Design review of a nanobody against a Breznakia endonuclease

The surface this nanobody covered, on an endonuclease from an unclassified Breznakia, was a stretch of helices and adjoining loops where hydrophobic side chains lay among charged and polar ones. The structures were modeled rather than measured, so every binding effect drawn from them is a prediction.

Target sequence: MYYIYMIRCSDDSIYTGITNDIDKRMKEHYYKLKQAAKYTKTRDVVSLDALWTAENRSLASKLEYYLKKLSKQEKEVLIKDPLQLPCEEYEYQKDITLEKCLKKEA

Starting nanobody, numbered sequentially along its chain: EVQLVESGGGLVQAGGSLGLSCSASGLNVSIYTNGWYRQAPGKQREFVARIDIFGGTNYADTVKGRFTISRDNAKNTVYLQMNSLKPEDTAVYYCSSLFLLSIEYWGQGTLVTVSS

The predicted pose of the binder on its target:
């Protein structure tokens, strides 16, 4: 199972990625661990603004590619109503927050 | 400013074929759900075909097997190939672009007339 996420950074930018372990990945970005993306090493992570799950990496990569084509404003439209995605392969995860990811023990 | 412009309409005999184009400017068709609708005189606009953001297609039962929607992202253009045309396919055909479920644009339409 793969996660597709959009995180909000301190400069109000949106970073998009995929992972098979959302708790670990959020810690990497938030605490700026060695495995964190170059983008999030220079920007504080403020919130997890959207999260979906997909069965496999291929499906996750398709959604990631789509999301990366969106402008900032288009991403904000989707964040406001994430259920607008018209595909059954992606399940929106409304109850998983950055705080919950950071508090979970591996 | 967003603009959708249909072309390719005209007069065709029953059993014939016709290809419609919808050229977009001011938006990127690859992030939209793109569709074709039609309206015959005195009738309500009806769904014809749709292509989603991942390339999945859907058709009205009345056109399945005869019509094909496609999209060329490099040309920013959506197509409707219409085969085995019937007089009841006579209508003004409109293309649409819908961003998710919230922002929708329409073209001005192109007339297709199918004579017997």
């Amino acid at each position: 199972m793969y996660y597709i996420y959009m995180i909000r950074c301190s400069d109000d930018s949106i970073y998009t990625g995929i992972t098979n372990d959302i708790d670990k990945r959020m810690k990497e970005h938030y605490y700026k661990l060695k495995q964190a993306a170059k983008y999030t090493k220079t920007r504080d992570v403020v919130s997890l603004d959207a999260l979906w799950t997909a069965e496999n990496r291929s499906l996750a990569s398709k959604l990631e590619y789509y999301l990366k084509k969106l402008s900032k404003q288009e991403k904000e439209v989707l964040i406001k109503d994430p259920l607008q995605l018209p595909c059954e392969e992606y399940e929106y995860q409304k109850d998983i927050t950055l705080e919950k990811c950071l508090k979970k023990e591996a | 400013e967003v603009q959708l412009v249909e072309s390719g309409g005209g007069l065709v005999q029953a059993g014939g074929s016709l290809g419609l184009s919808c050229s977009a400017s001011g938006l990127n068709v690859s992030i939209y759900t793109n569709g074709w609708y039609r309206q015959a005189p005195g009738k309500q606009r009806e769904f014809v075909a749709r292509i989603d953001i991942f390339g999945g297609t859907n058709y009205a039962d009345t056109v399945k097997g005869r019509f094909t929607i496609s999209r060329d992202n490099a040309k920013n253009t959506v197509y409707l190939q219409m085969n085995s045309l019937k007089p009841e396919d006579t209508a003004v055909y409109y293309c649409s672009s819908l961003f998710l479920l919230s922002i929708e644009y329409w073209g001005q339409g192109t007339l297709v007339t199918v004579s017997s």

At the start, CDR1 sat against target Y66, K69 and L70, CDR2 against K62, L63, Y66, C87 and Y90, and CDR3 against L70, E74, V77, L78 and Q84. Each mutant was made from the best design so far, the incumbent, and compared with it. All changes were to the binder.

The first mutant combined F99R and L101N in CDR3, where F99 had rested on target L70, E74 and V77, and L101 on Q84. Applied to this binder, the pair was predicted to be severely detrimental to binding. No reliable placement on the target emerged. Losing hydrophobic surface was a plausible cause, though neither change was isolated.

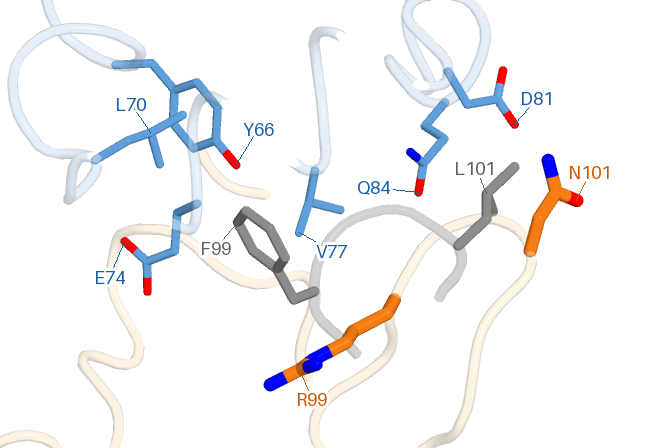
F99R and L101N laid onto the earlier design's pose near target L70, E74, V77 and Q84, with old side chains gray, new ones orange and target residues blue. Only one of the repeated predictions is pictured each time, with dashes for its possible hydrogen bonds; the text counts only contacts that most of the models share.

L101R replaced the same leucine, whose only partner had been target Q84. As I read it, this was a predicted gain for binding, and the mutant became the incumbent. The arginine lay along target Q84 and P86 and hydrogen-bonded to the backbone of L83, Q84 and L85. Its long stem and donor-rich tip probably suited the exposed carbonyls there.

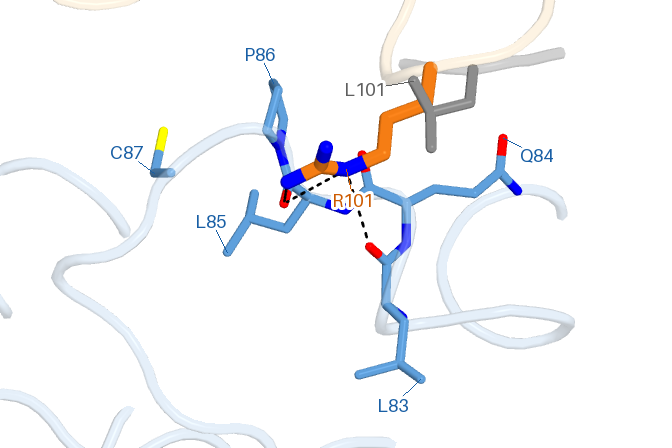
L101R beside target L83, Q84, L85 and P86.

Y32N altered a CDR1 tyrosine that had no consistent contact with the target. With it, the binder was expected to bind more tightly, and the change was carried forward. N32 found no partner either. Binder I53 gained target P86 and L100 gained Y66, while binder I31 lost target E74 and F99 lost L70. These shifts did not clearly explain the gain.

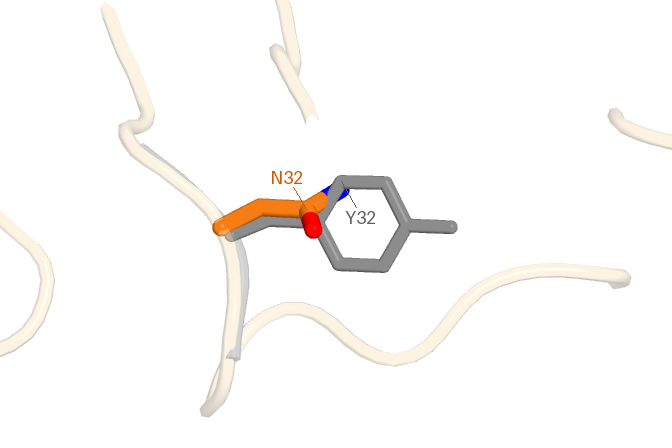
Y32N, with no target residue near enough to draw.

I31K changed a CDR1 isoleucine that nestled against target Y66, K69 and L70, its backbone hydrogen-bonded to Y66. In this binder, the lysine was predicted to be detrimental. It formed a salt bridge with target E74 and a hydrogen bond to the K69 backbone, but stopped packing against Y66, and binder R101 lost its bonds to target L83 and L85. The new polar contacts apparently did not repay those losses.

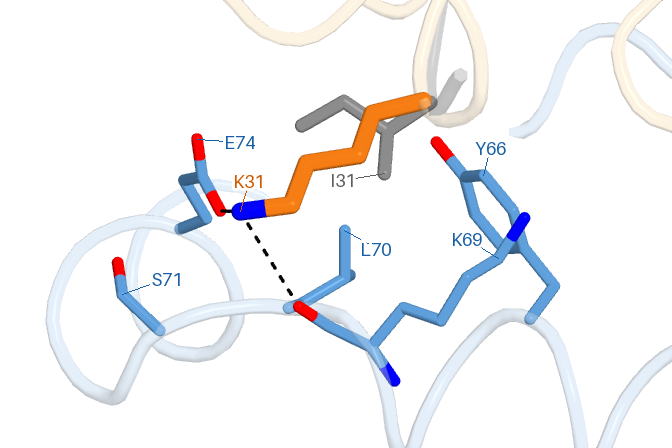
I31K among target Y66, K69, L70 and E74.

S30N replaced the neighboring serine, whose backbone hydrogen-bonded to target K69. I took the prediction as essentially a non-event for binding, and the incumbent stayed. The asparagine kept that bond and added side-chain hydrogen bonding and packing with K69. Such contacts with a flexible lysine may have been worth little more than the water they displaced.

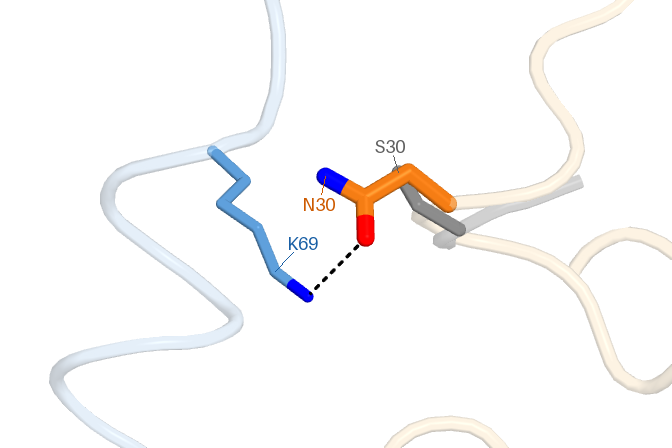
S30N next to target K69.

L100I and R101L came together in CDR3. L100 had touched target Y66, L78 and Q84, while R101 bonded to the backbone from L83 to L85 and, in this incumbent, made a salt bridge with E88. With both changes, the binder was expected to bind much less tightly. I100 kept only target Q84. L101 retained its packing and the main-chain bond with Q84 but lost target L83, L85 and E88. Either change could have contributed.

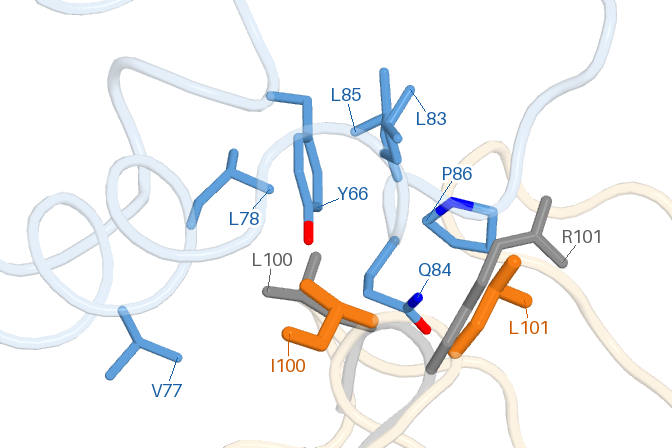
L100I and R101L with target Y66, L78 and L83 through P86.

I53W, in CDR2, was paired with R101M. I53 had touched target Y66, P86 and C87, and R101 had held the target backbone and E88. Together they were predicted to be highly detrimental to binding. The tryptophan reached further, to target L63 and Y90, while binder F54 lost L63. The methionine kept the arginine's packing but none of its polar bonds. Crowding in CDR2, the missing bonds or both may have been responsible.

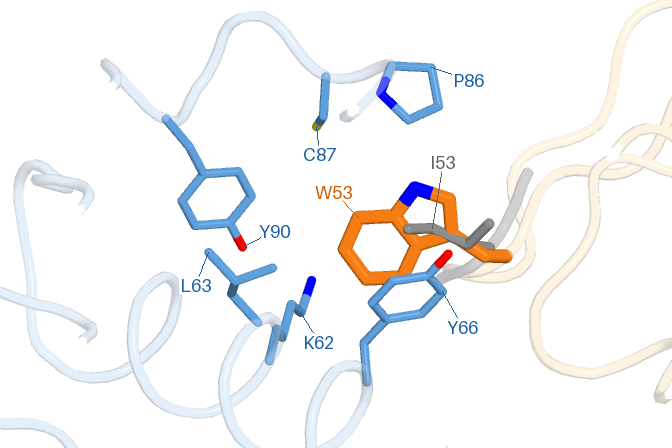
I53W among target L63, Y66, P86, C87 and Y90.

I31T and N58S changed the isoleucine lying on target Y66, K69 and L70 and a CDR2 asparagine with no lasting target contact. The way I saw it, the pair was a modeled loss for binding. T31 kept the same partners and S58 had none, but binder F54 lost target L63 and L100 lost Y66. Threonine may have been too small and polar for the patch, although this mutant could not separate the changes.

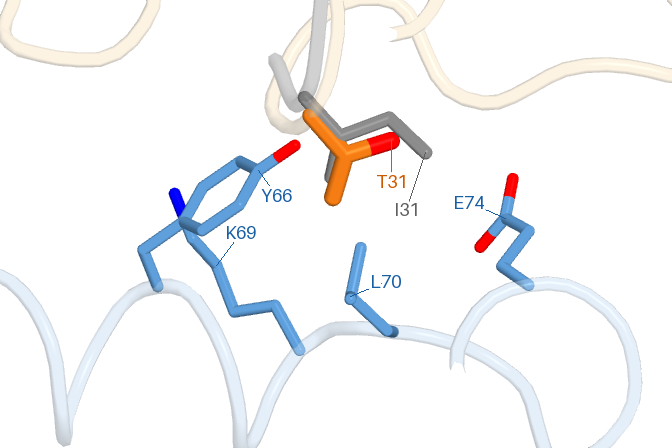
I31T facing target Y66, K69, L70 and E74.

I53V removed a carbon from the side chain that met target Y66, P86 and C87. With valine, the binder was expected to bind less tightly. V53 touched only Y66, and binder F54 and L100 again lost target L63 and Y66, respectively. The extra length of isoleucine probably let it span the gap from helix to loop.

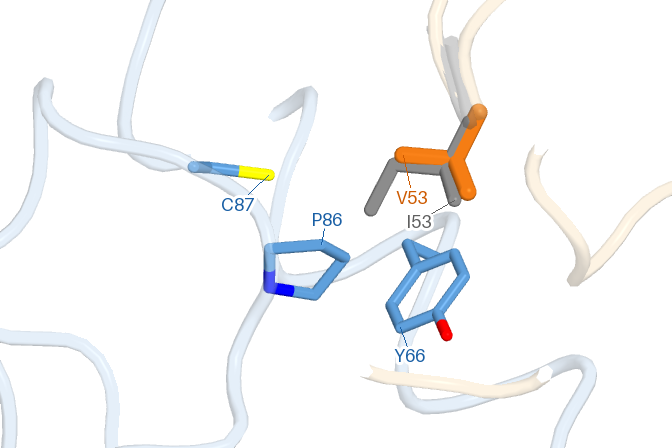
I53V with target Y66, P86 and C87.

S30P replaced the serine whose backbone bonded to target K69. Applied to the incumbent, it was predicted to harm binding. The proline only grazed K69, and the hydrogen bond disappeared. Since asparagine had been tolerated here, the likely problem was the constraint that proline's ring puts on the backbone.

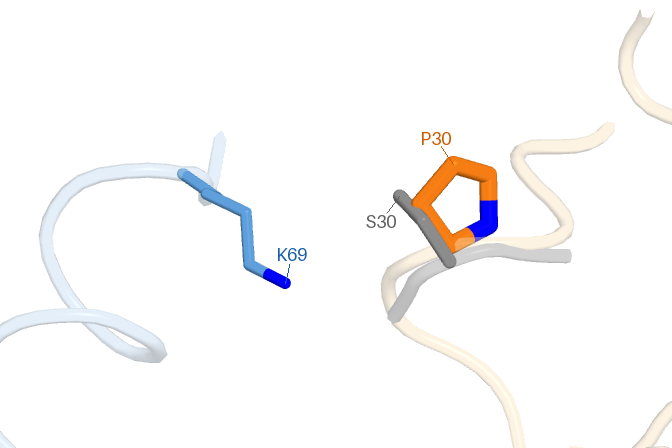
S30P next to target K69.

F54D changed the CDR2 phenylalanine that lay against target K62, L63, C87 and Y90. To my eye, this was a large predicted loss for binding. The mutant could not be placed on the target with confidence, so it offered no contacts to read. A short, charged side chain presumably could not cover this largely nonpolar patch, even with a lysine nearby.

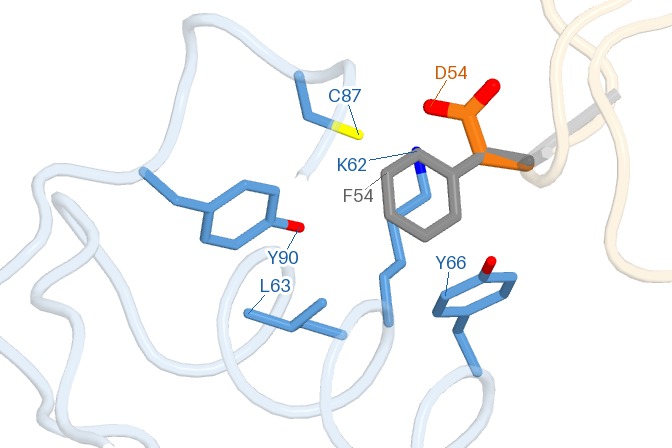
F54D laid onto the earlier design's pose near target K62, L63, C87 and Y90.

F99I replaced the CDR3 ring then resting on target E74 and V77. With isoleucine there, the binder was expected to bind far less tightly. I99 kept only E74. Binder L100 picked up target V77, but binder S30 and I31 lost their backbone bonds to target K69 and Y66. Hydrophobicity alone seemed insufficient, and the ring's size and shape may also have helped seat CDR1.

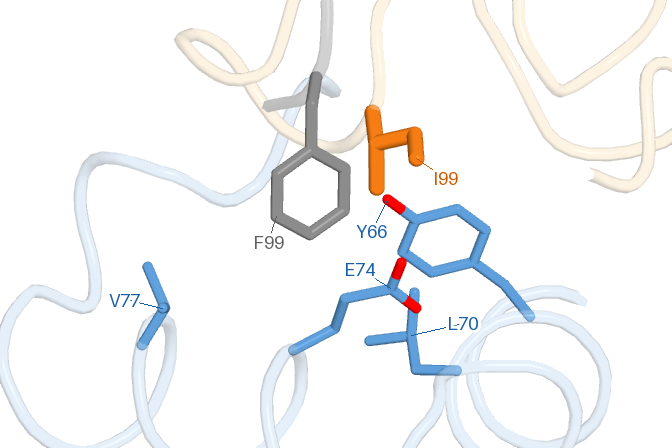
F99I near target Y66, L70, E74 and V77.

R101L and S102L changed the arginine that engaged the target backbone and E88, and the serine that hydrogen-bonded to target Q84. In this binder, the pair was predicted to be detrimental. Both leucines lay against Q84, but the serine's bond was gone, as were the arginine's links to target L83, L85 and E88. Nonpolar contact was apparently a poor exchange for polar bonds at this edge.

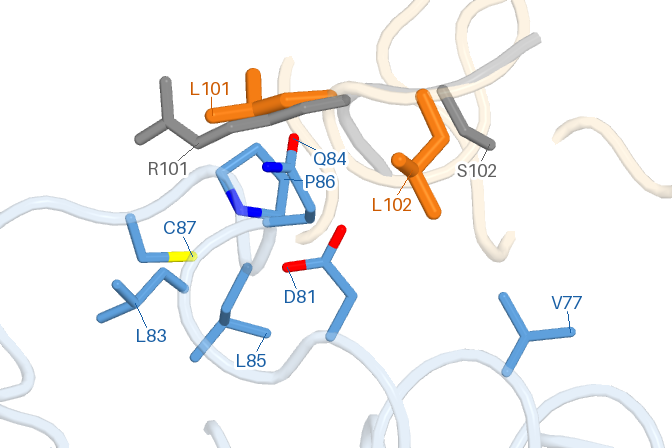
R101L and S102L with target V77 and L83 through P86.

I31V and F99Q came next, where I31 had covered target Y66, K69 and L70, and F99 had covered E74 and V77. I read the pair as a heavy computed loss for binding. V31 kept its packing partners but lost the backbone bond to Y66, while Q99 hydrogen-bonded to target E74 and left V77. The resemblance to F99I suggested that removing the ring mattered, though the valine could have contributed too.

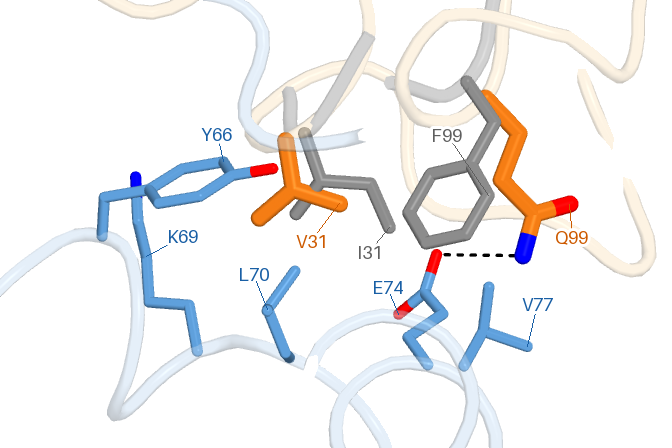
I31V and F99Q among target Y66, K69, L70, E74 and V77.

I31M put an unbranched side chain in place of the isoleucine on target Y66, K69 and L70. With it, the binder was expected to bind much less tightly. M31 lost L70, which binder F99 picked up while leaving target V77, and binder S30 lost its bond to target K69. As with lysine, a long flexible chain seemed unable to reproduce isoleucine's compact fit.

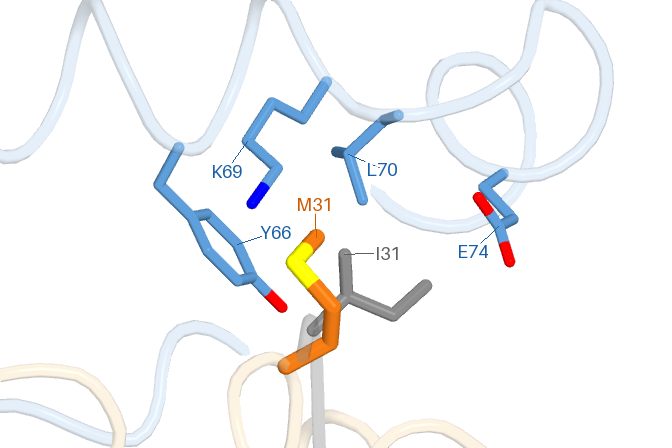
I31M beside target Y66, K69, L70 and E74.

L98R and S102R put arginines in CDR3, where L98 had no regular target partner and S102 hydrogen-bonded to target Q84. Applied to this binder, the pair was predicted to be beneficial, and the mutant became the incumbent. R102 lay on target V77 and bonded to Q84 through its own backbone, while R98 made no lasting contact. Binder I31 and F99 regained target E74 and L70, respectively, though binder I53 lost P86. The contacts pointed toward R102, but neither change was tested alone.

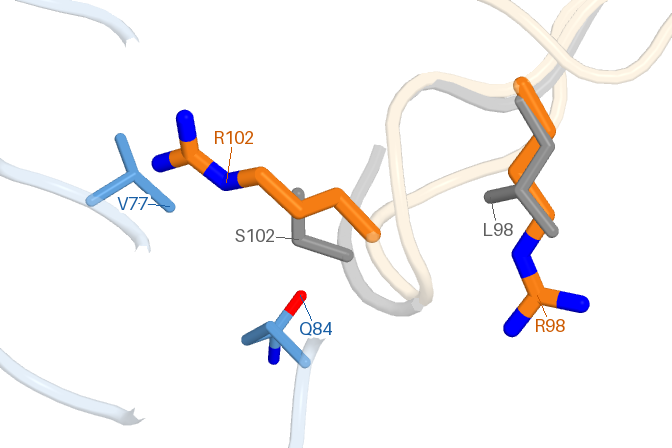
L98R and S102R with target V77 and Q84.

R101H replaced the arginine that lay on target Q84 and P86 and bonded to the backbone from L83 to L85. The way I saw it, this was a predicted loss for binding. Histidine preserved the packing and the main-chain bonds to Q84, but not the bonds to L83 and L85. It was probably too short to reach those carbonyls.

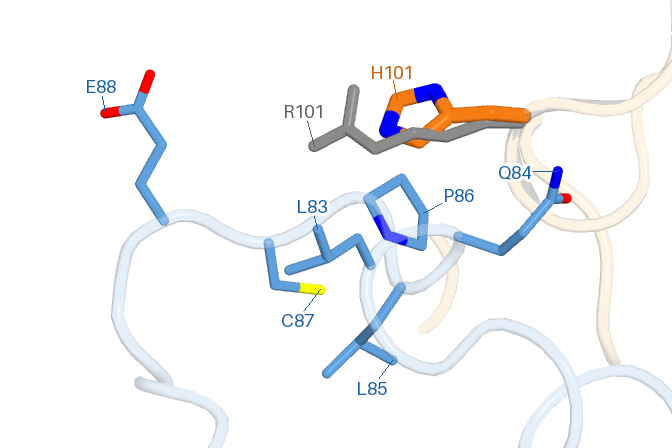
R101H alongside target L83 through E88.

I31T was then made alone, with I31 now touching target E74 as well as Y66, K69 and L70. With this change, the binder was expected to bind far less tightly. Threonine kept the backbone bond to Y66 but lost E74, and binder R71 came close to the like-charged target K69. This isolated a cost for threonine, most likely from its reduced nonpolar bulk.

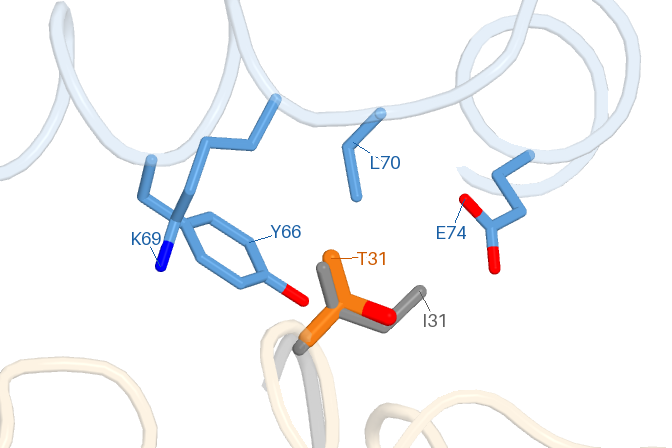
I31T among target Y66, K69, L70 and E74.

F54I exchanged the ring on target K62, L63, C87 and Y90 for a branched aliphatic side chain. In this binder, it was predicted to be roughly neutral for binding, and the incumbent stayed. I54 kept K62 and Y90, and binder I53 regained target P86. Binder D52 approached the like-charged target E89, and binder R102 lost its bond to target Q84. Set beside F54D, this suggested that hydrophobic character mattered more here than aromaticity.

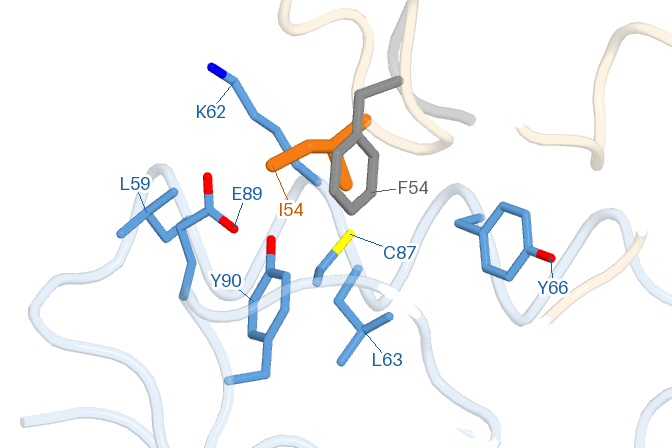
F54I near target K62, L63, C87, E89 and Y90.

The best design overall carried Y32N, L98R, L101R and S102R. It was predicted to bind far better than the starting nanobody, and its interface was modeled with confidence.

Final nanobody: EVQLVESGGGLVQAGGSLGLSCSASGLNVSINTNGWYRQAPGKQREFVARIDIFGGTNYADTVKGRFTISRDNAKNTVYLQMNSLKPEDTAVYYCSSRFLRRIEYWGQGTLVTVSS

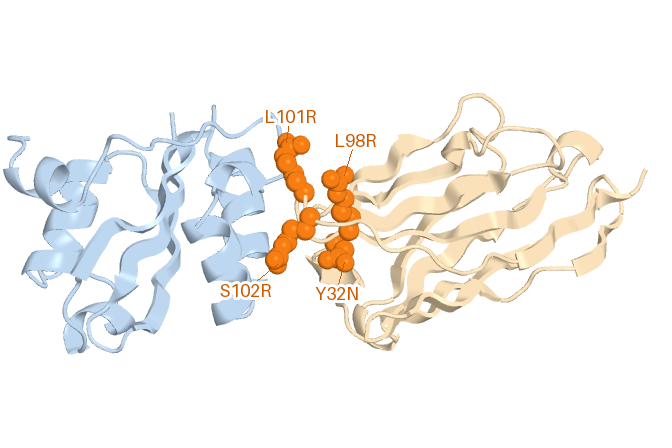
The whole final complex, with the target pale blue, the binder pale orange and the side chains that differ from the start as orange spheres.

Taken together, the predictions favored a closely fitted hydrophobic center. Binder I31 covered target Y66, K69, L70 and E74, and binder F99 covered target L70, E74 and V77. Every mutant that replaced either fared worse, even when it added a hydrogen bond or salt bridge. Binder L100 spanned target Y66, V77, L78 and Q84, although it was only ever changed in a pair. In CDR2, position 53 did better with isoleucine than valine, and position 54 accepted phenylalanine or isoleucine.

At the edge of that center, the predictions favored arginine at binder position 101, with the reach and hydrogen-bond donors to engage the backbone of target L83 and L85. They also favored binder R98 and R102 as a pair, and N32 for reasons the contacts left open. Position 30 took serine or asparagine, both of which preserved the backbone bond to target K69. The changes to avoid, by these predictions, were proline at 30, smaller or more flexible side chains at 31, aspartate at 54, loss of the ring at 99, and residues at 101 that gave up arginine's hold on the target backbone.